Variants of a nanobody against microsporidian LSm1

An arginine sits in a loop between a strand and a short helix of the U6 snRNA-associated Sm-like protein LSm1 from Microsporidia. The starting nanobody (VHH) meets it twice, through a salt bridge from CDR2 and a backbone hydrogen bond from CDR3, and also covers the hydrophobic strand that precedes it. All structures, and all gains, losses and ties in binding, are computed rather than measured.

Target sequence: MASGDFDDTRDYEKYLEQEVVVMLRDGRYLYGVMKSFDQFNSVTLDGVIERIFHDTRYAERRHELFIIRGENITMIGLSPPDVEEGLEQADFWALKNEILGL

Starting binder sequence: EVQLLESGGGEVQPGGSLRLSCAASGFTVSDYIMSWYRQAPGKQREWVSTISDGGGTVYAESVKGRFTISRDNAKNTLYLQMSSLRAEDTAVYYCAKSSVRPGEIEFTEDDLDYWGQGTLVTVKP

Here is the predicted structure of the unmutated complex.
Amino acid sequence: MASGDFDDTRDYEKYLEQEVVVMLRDGRYLYGVMKSFDQFNSVTLDGVIERIFHDTRYAERRHELFIIRGENITMIGLSPPDVEEGLEQADFWALKNEILGL
Amino acid sequence: EVQLLESGGGEVQPGGSLRLSCAASGFTVSDYIMSWYRQAPGKQREWVSTISDGGGTVYAESVKGRFTISRDNAKNTLYLQMSSLRAEDTAVYYCAKSSVRPGEIEFTEDDLDYWGQGTLVTVKP
């Protein structure tokens, strides 16, 4: 019955060509269109916005293509890239350093 | 030292086919994320296709269904099979290698650090 890991690849097929959010183990969020996945459960995203959130602030970077291994993915869901109202945009590296306590 | 050498370009009529090759040395092609890009005269360089180290393929919308990226591990060579060629496919085509090593958790286009010199494809009007 240990079906969770086994089912993950089949679940990815429903996200192909869809706008998704991918939550990473390190707390980052990736928004983009899922274009493919491979035998290592790596996921390829196109038109990507990489976001981090802290308190009422967020920061983002853009990438044309982002490939991430499935072992570092906590969750995938259907989501447009819209930012919730009320959050203030900050500098990506400054916010990242604050989150890391640097 | 890493080297990438593209070949297979040439002149072709609309609707024709070509296969581009990118012979690699200094690394094993199947261990890395590899990409094809192209640059038409006076235009910015444009992404065409990428193959992950796990064999996942992705294509720009403009070439999807007409181009196929692949690799031959015995020959350590990356390929781009192009079919149904159109005038807008005229460009210099480059292969590129990621700096991302096997087992690294992520890749973005900023990780493409080695590029070939390119091979010219001309599709006659």

Numbering runs sequentially along each chain and follows no antibody scheme. Every replacement is made in the binder, and each variant is built from and compared with the template, meaning the best design so far.

1. This variant combines F to Y at position 107 with T to A at position 108, both in CDR3. F107 rests on target I67 and pairs with its backbone, while T108 lies against target H63 and F66. The mutant is predicted to bind far less avidly than the template. No reliable complex emerges. A new hydroxyl beside a hydrophobic residue, or the loss of threonine's packing, may be responsible.

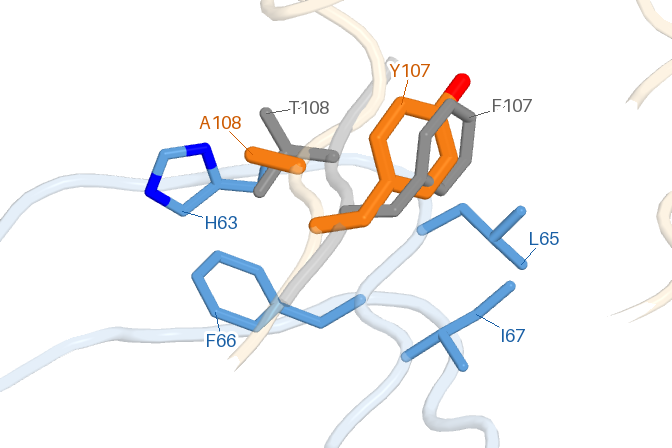
F to Y at position 107 and T to A at position 108, with old side chains gray, new ones orange, and target H63, L65, F66 and I67 blue. Dashes in these pictures mark polar contacts in a single prediction; only those that persist from model to model count as bonds in the text.

2. The replacements are G to V at position 54, in CDR2, and T to Q at position 108. The G54 backbone hydrogen-bonds to target D38 and Q39, and T108 contacts target H63 and F66. The pair counts as a heavy loss for predicted binding. The binder's placement is uncertain, but either larger side chain could crowd the interface.

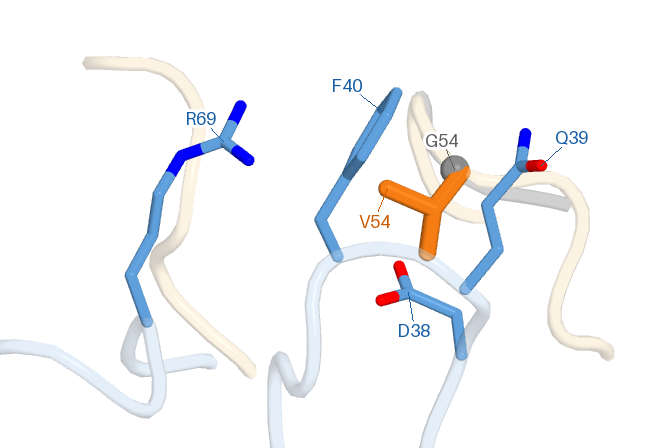
G to V at position 54, laid onto the template's pose near target D38, Q39, F40 and R69.

3. D to S at position 53 accompanies F to Y at position 107. In CDR2, D53 forms a salt bridge with target R69 despite lying near the like-charged target D38; F107 engages target I67. These changes seem to diminish computed affinity. No dependable pose results, although serine cannot form the salt bridge and tyrosine remains a possible liability.

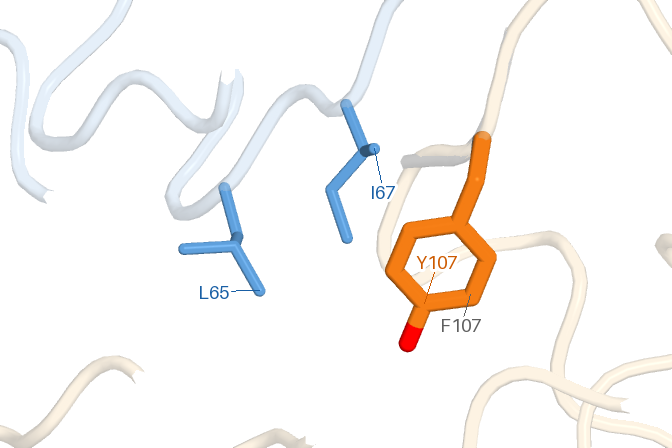
F to Y at position 107, beside target L65 and I67.

4. The sole replacement is I to L at position 105, in CDR3. I105 pairs with the backbone of target R69 and touches target N72. The change appears to improve predicted binding, and the variant becomes the template. L105 keeps both contacts and also reaches target E71. Leucine branches farther from the backbone, which probably fits it better against the helix.

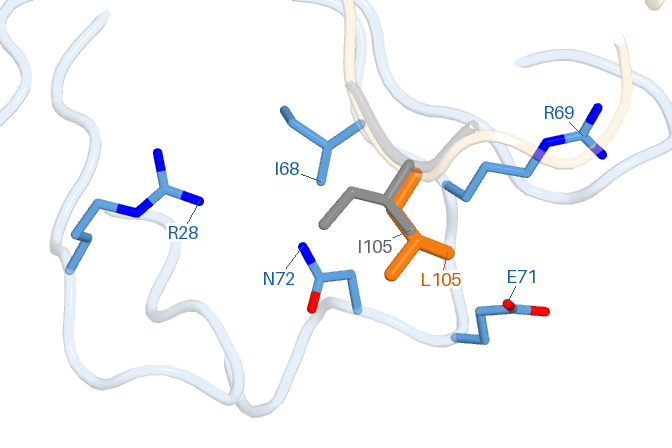
I to L at position 105, with target R28, I68, R69, E71 and N72.

5. V to G at position 58, in CDR2, joins T to S at position 108. V58 lies on target K35 and T44, and T108 on target H63 and F66. Binding is expected to be stronger than the template's, and both replacements are carried forward. S108 keeps threonine's partners, while G58 only grazes target K35 and S36. Binder framework residue W47 gains contacts with target K35, D46 and E64, so removing valine may let the framework settle closer, though neither change is isolated.

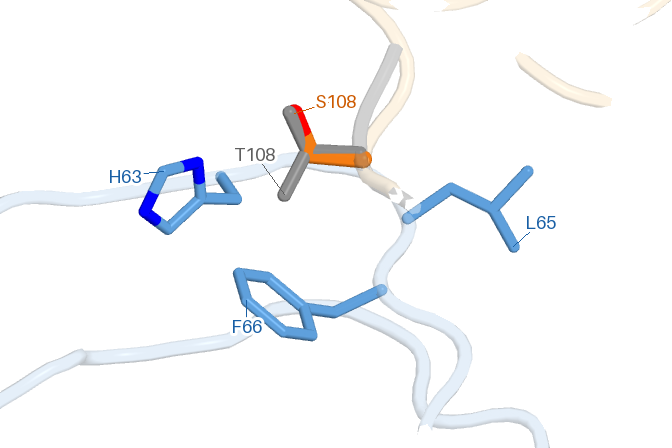
T to S at position 108, beside target H63, L65 and F66.

6. This variant carries S to L at position 52, in CDR2, and L to V at position 105. S52 hydrogen-bonds to target D38, and L105 meets target R69, E71 and N72. By prediction, the mutant should bind less avidly than the template. V105 retains those partners, whereas L52 trades the hydrogen bond for packing against target S36, F37, D38, S42 and I67. Covering an aspartate with a nonpolar group is a plausible cost.

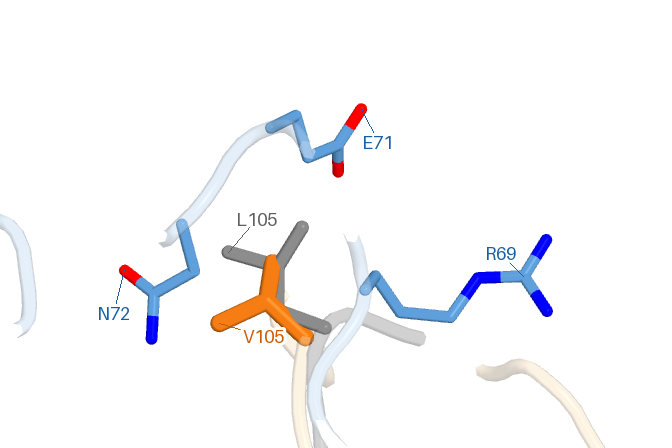
L to V at position 105, facing target R69, E71 and N72.

7. G to N at position 54 is paired with E to R at position 106, in CDR3. The G54 backbone bonds to target D38, while E106 forms a salt bridge with target R28 and leans on target F66. The combination rates as a major setback for modelled binding. Its geometry is unresolved, but arginine would face another positive charge, and asparagine may not fit where glycine does.

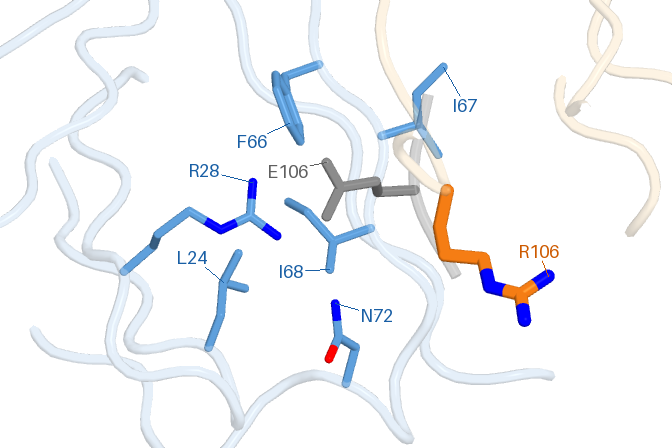
E to R at position 106, laid onto the template's pose near target L24, R28 and F66.

8. The replacements are G to F at position 56, in CDR2, and P to L at position 102, in CDR3. G56 skims target S36, F37 and D38, and P102 only brushes target R69. Together they seem to diminish predicted affinity sharply. No trustworthy pose is obtained. The ring may lack room, or losing proline may loosen CDR3.

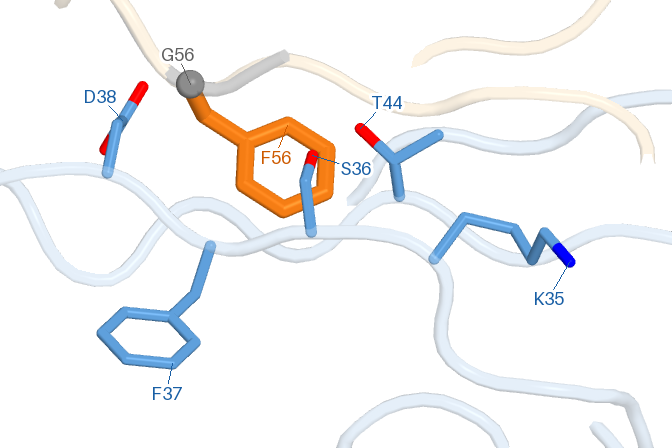
G to F at position 56, overlaid on the template's pose near target S36, F37 and D38.

9. I to F at position 33, in CDR1, accompanies L to S at position 105. I33 touches target I67, and L105 lies along target R69, E71 and N72. The pair appears to impair computed binding severely. The new contacts cannot be assigned, but phenylalanine could overfill its space, and serine offers the helix little packing surface.

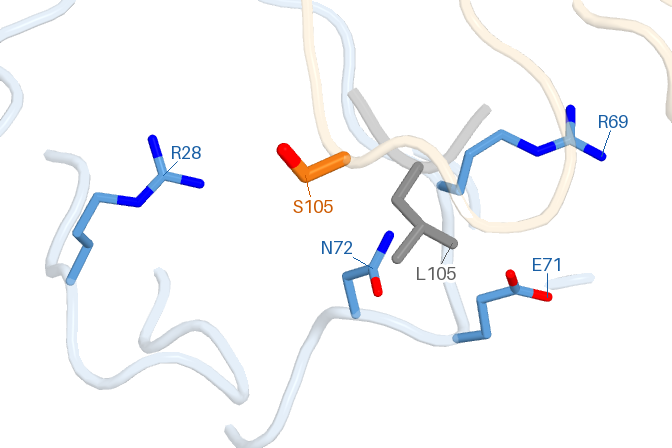
L to S at position 105, with target R28, R69, E71 and N72.

10. Adjacent CDR2 residues change, G to H at position 56 and T to R at position 57. G56 lightly contacts target S36 through D38, and T57 brushes target K35 and S36. Binding is expected to be far weaker than the template's. The complex is poorly defined. Bulk at position 56 is again a suspect, as is positive charge near target K35.

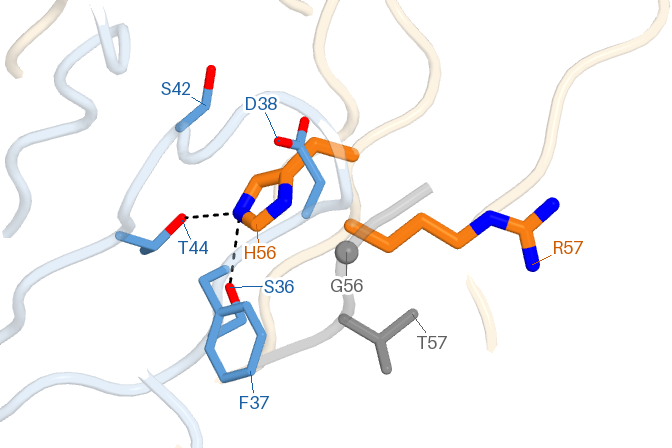
G to H at position 56 and T to R at position 57, near target S36, F37 and D38.

11. This variant combines S to N at position 52 with T to H at position 57. S52 hydrogen-bonds to target D38, and T57 grazes target K35 and S36. The mutant is predicted to bind less avidly than the template. Both new residues preserve those contacts, and binder L105 adds packing on target R69, but binder G54 loses its bond to target D38. The larger side chains may nudge CDR2 out of place.

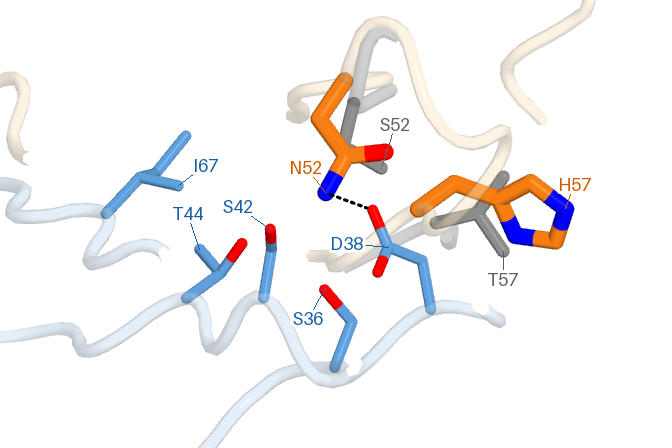
S to N at position 52 and T to H at position 57, near target S36, D38 and I67.

12. G to S at position 54 joins S to E at position 108. G54 bonds through its backbone to target D38, and S108 sits against target H63 and F66. The pair counts as a large loss for predicted binding. No credible placement is found. Position 54 may need glycine's flexibility, and a long, charged glutamate may suit the two target rings poorly.

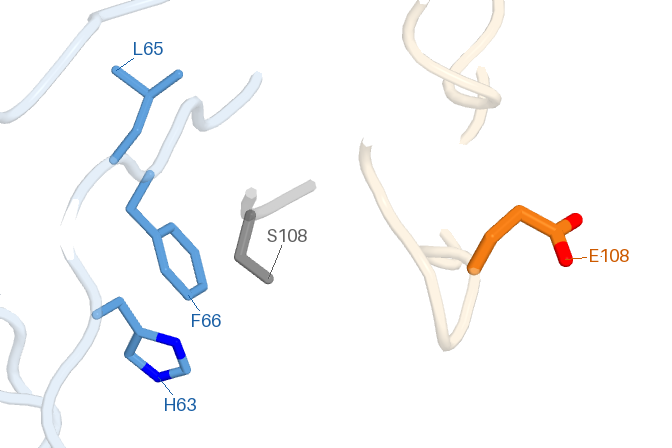
S to E at position 108, laid onto the template's pose beside target H63, L65 and F66.

13. The replacements are D to N at position 53 and G to A at position 56. D53 pairs with target R69 near target D38, and G56 skims target S36 through D38. They seem to diminish modelled affinity greatly. The pose is uncertain, but asparagine gives up the salt bridge's charge, and even a methyl group may be too large at position 56.

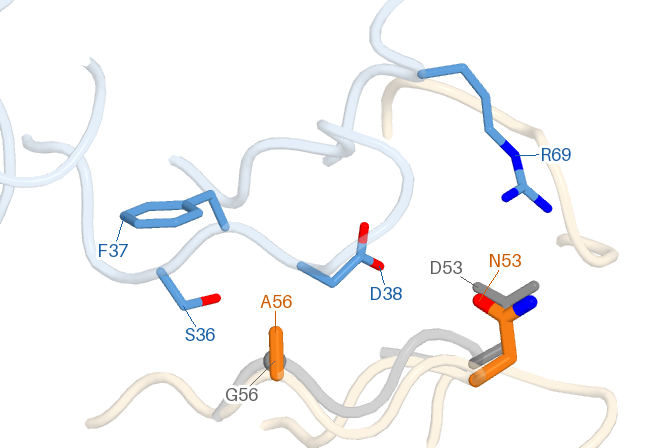
D to N at position 53 and G to A at position 56, overlaid on the template's pose near target S36, F37, D38 and R69.

14. In CDR3, E to A at position 104 accompanies S to T at position 108. E104 makes a backbone hydrogen bond to target R69, and S108 touches target H63 and F66. The pair appears to improve predicted binding, and both enter the template. A104 has only glancing contact with target R69, while T108, the starting residue, keeps serine's partners. The contacts do not explain the gain, and neither replacement can be credited alone.

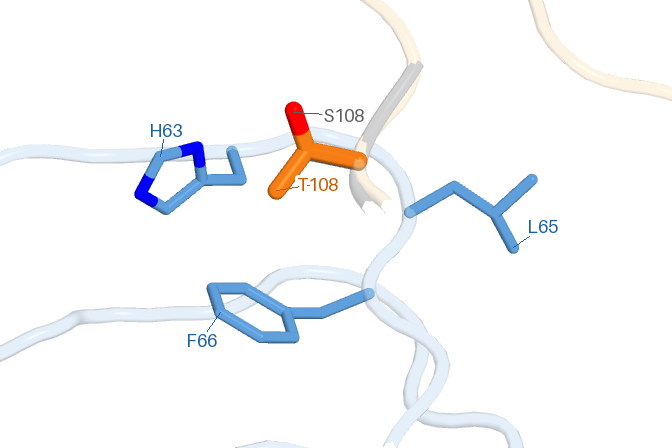
S to T at position 108, beside target H63, L65 and F66.

15. This variant carries G to E at position 54 and G to R at position 103, in CDR3. G54 bonds to target D38, and G103 brushes target R69. Binding is expected to be much weaker than the template's. R103 stays peripheral. E54 touches target F40 and forms a salt bridge with target R69, but approaches the negative target D38. Binder S52 loses its bond to that aspartate, and binder W47 releases target E64. Repulsion and displacement probably outweigh the new ion pair.

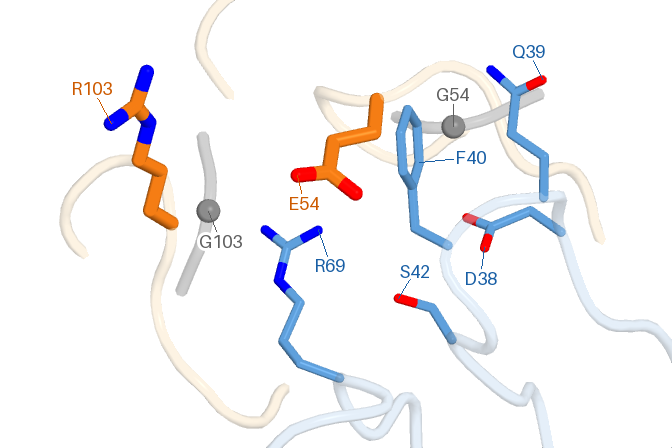
G to E at position 54 and G to R at position 103, with target D38, F40 and R69.

16. G to S at position 54 is combined with E to H at position 109, in CDR3. G54 bonds to target D38, while E109 lies against target H63 and E64 and hydrogen-bonds to the backbone of target E64 and L65. By prediction, the mutant should bind far less avidly than the template. S54 now touches target F40, H109 keeps only target H63, and binder S52 and W47 lose target D38 and K35, respectively. Lost hydrogen bonds in both loops are the likely cause.

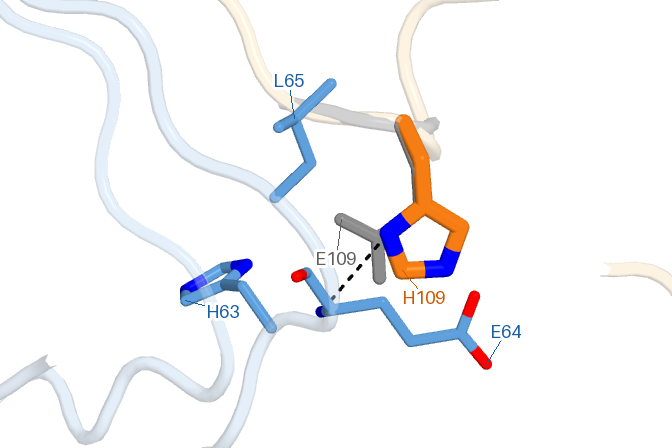
E to H at position 109, facing target H63, E64 and L65.

17. D to N at position 53 joins E to R at position 109. D53 forms the salt bridge with target R69, and E109 holds the target backbone at E64 and L65. The combination rates as a major setback for computed binding. N53 merely grazes target D38, R109 exchanges the backbone bonds for a salt bridge with target E64, and binder F107 leaves target L65. The new charge pair apparently cannot offset these losses.

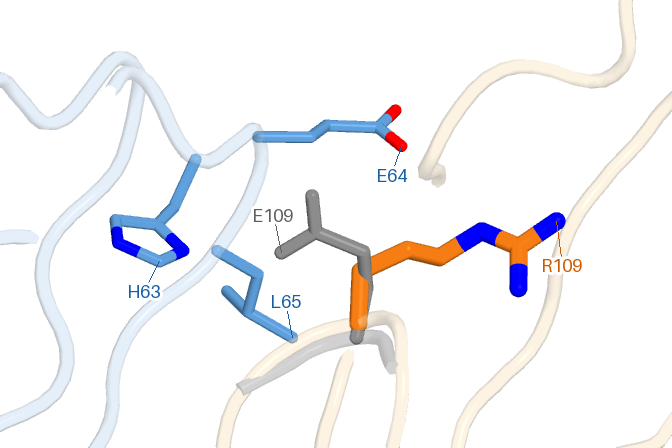
E to R at position 109, facing target H63, E64 and L65.

18. The single replacement is F to W at position 107. F107 covers target L65 and I67 and pairs with the latter's backbone. The change seems to leave predicted affinity about intact, and the template is retained. W107 loses target L65 but keeps both interactions with target I67, suggesting that a larger, mostly nonpolar ring fits without adding anything.

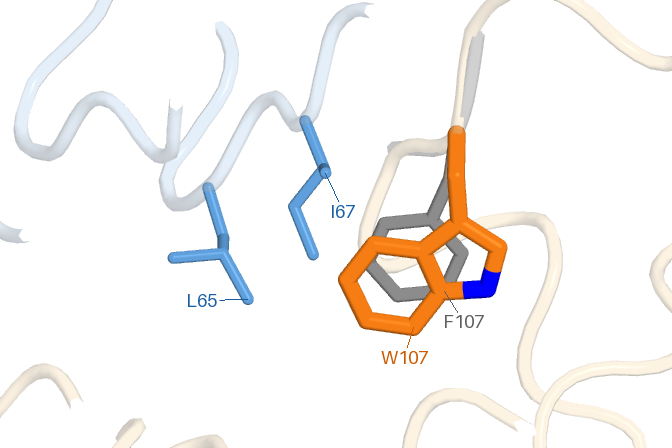
F to W at position 107, beside target L65 and I67.

19. This variant has E to N at position 109. E109 contacts target H63 and E64 and bonds to the backbone of target E64 and L65. The replacement appears to have essentially no effect on predicted binding and is not carried forward. N109 preserves the backbone bonds and rests on target E64 and L65, while binder Y37 gains a hydrogen bond to target E64. Hydrogen bonding therefore seems to matter more here than charge.

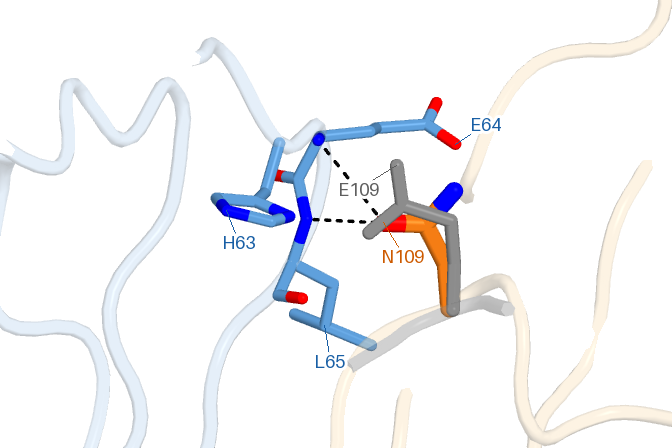
E to N at position 109, facing target H63, E64 and L65.

The best design overall is variant 14, which differs from the start by V to G at position 58, E to A at position 104 and I to L at position 105. It is predicted to bind far better than the start, with a confidently modelled interface.

Final binder sequence: EVQLLESGGGEVQPGGSLRLSCAASGFTVSDYIMSWYRQAPGKQREWVSTISDGGGTGYAESVKGRFTISRDNAKNTLYLQMSSLRAEDTAVYYCAKSSVRPGALEFTEDDLDYWGQGTLVTVKP

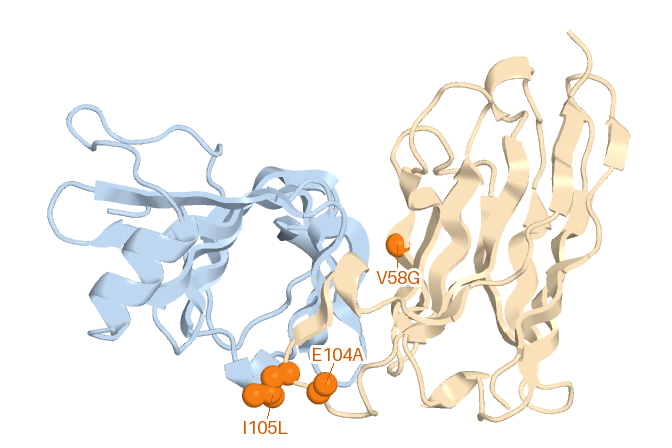
The whole final complex, with the target pale blue, the binder pale orange and the side chains that differ from the start as orange spheres.

The predictions favor a CDR3 that follows the target from H63 to N72, pairing with its backbone. Leucine at binder position 105, the only individually demonstrated gain, suits the target helix. The favored binder also has glutamate at 106 opposite target R28, phenylalanine or tryptophan at 107 over target I67, threonine or serine at 108, and glutamate or asparagine at 109 to bond with the target backbone. Binder I33, W47 and T50 complete the cover over target L65 and I67.

In CDR2, the predictions favor small residues around target D38: serine at binder position 52, aspartate at 53 to pair with target R69, and glycine at 54 and 56. Glycine at 58 and, in CDR3, alanine at 104 each belong to a favorable pair. The changes to avoid, all judged from paired replacements, are any side chain at 54 or 56, added bulk at 33 or 52, loss of charge at 53, arginine at 106, tyrosine at 107, long side chains at 108, and histidine or arginine at 109. Variants that gain a salt bridge while giving up existing hydrogen bonds are predicted to bind much more weakly.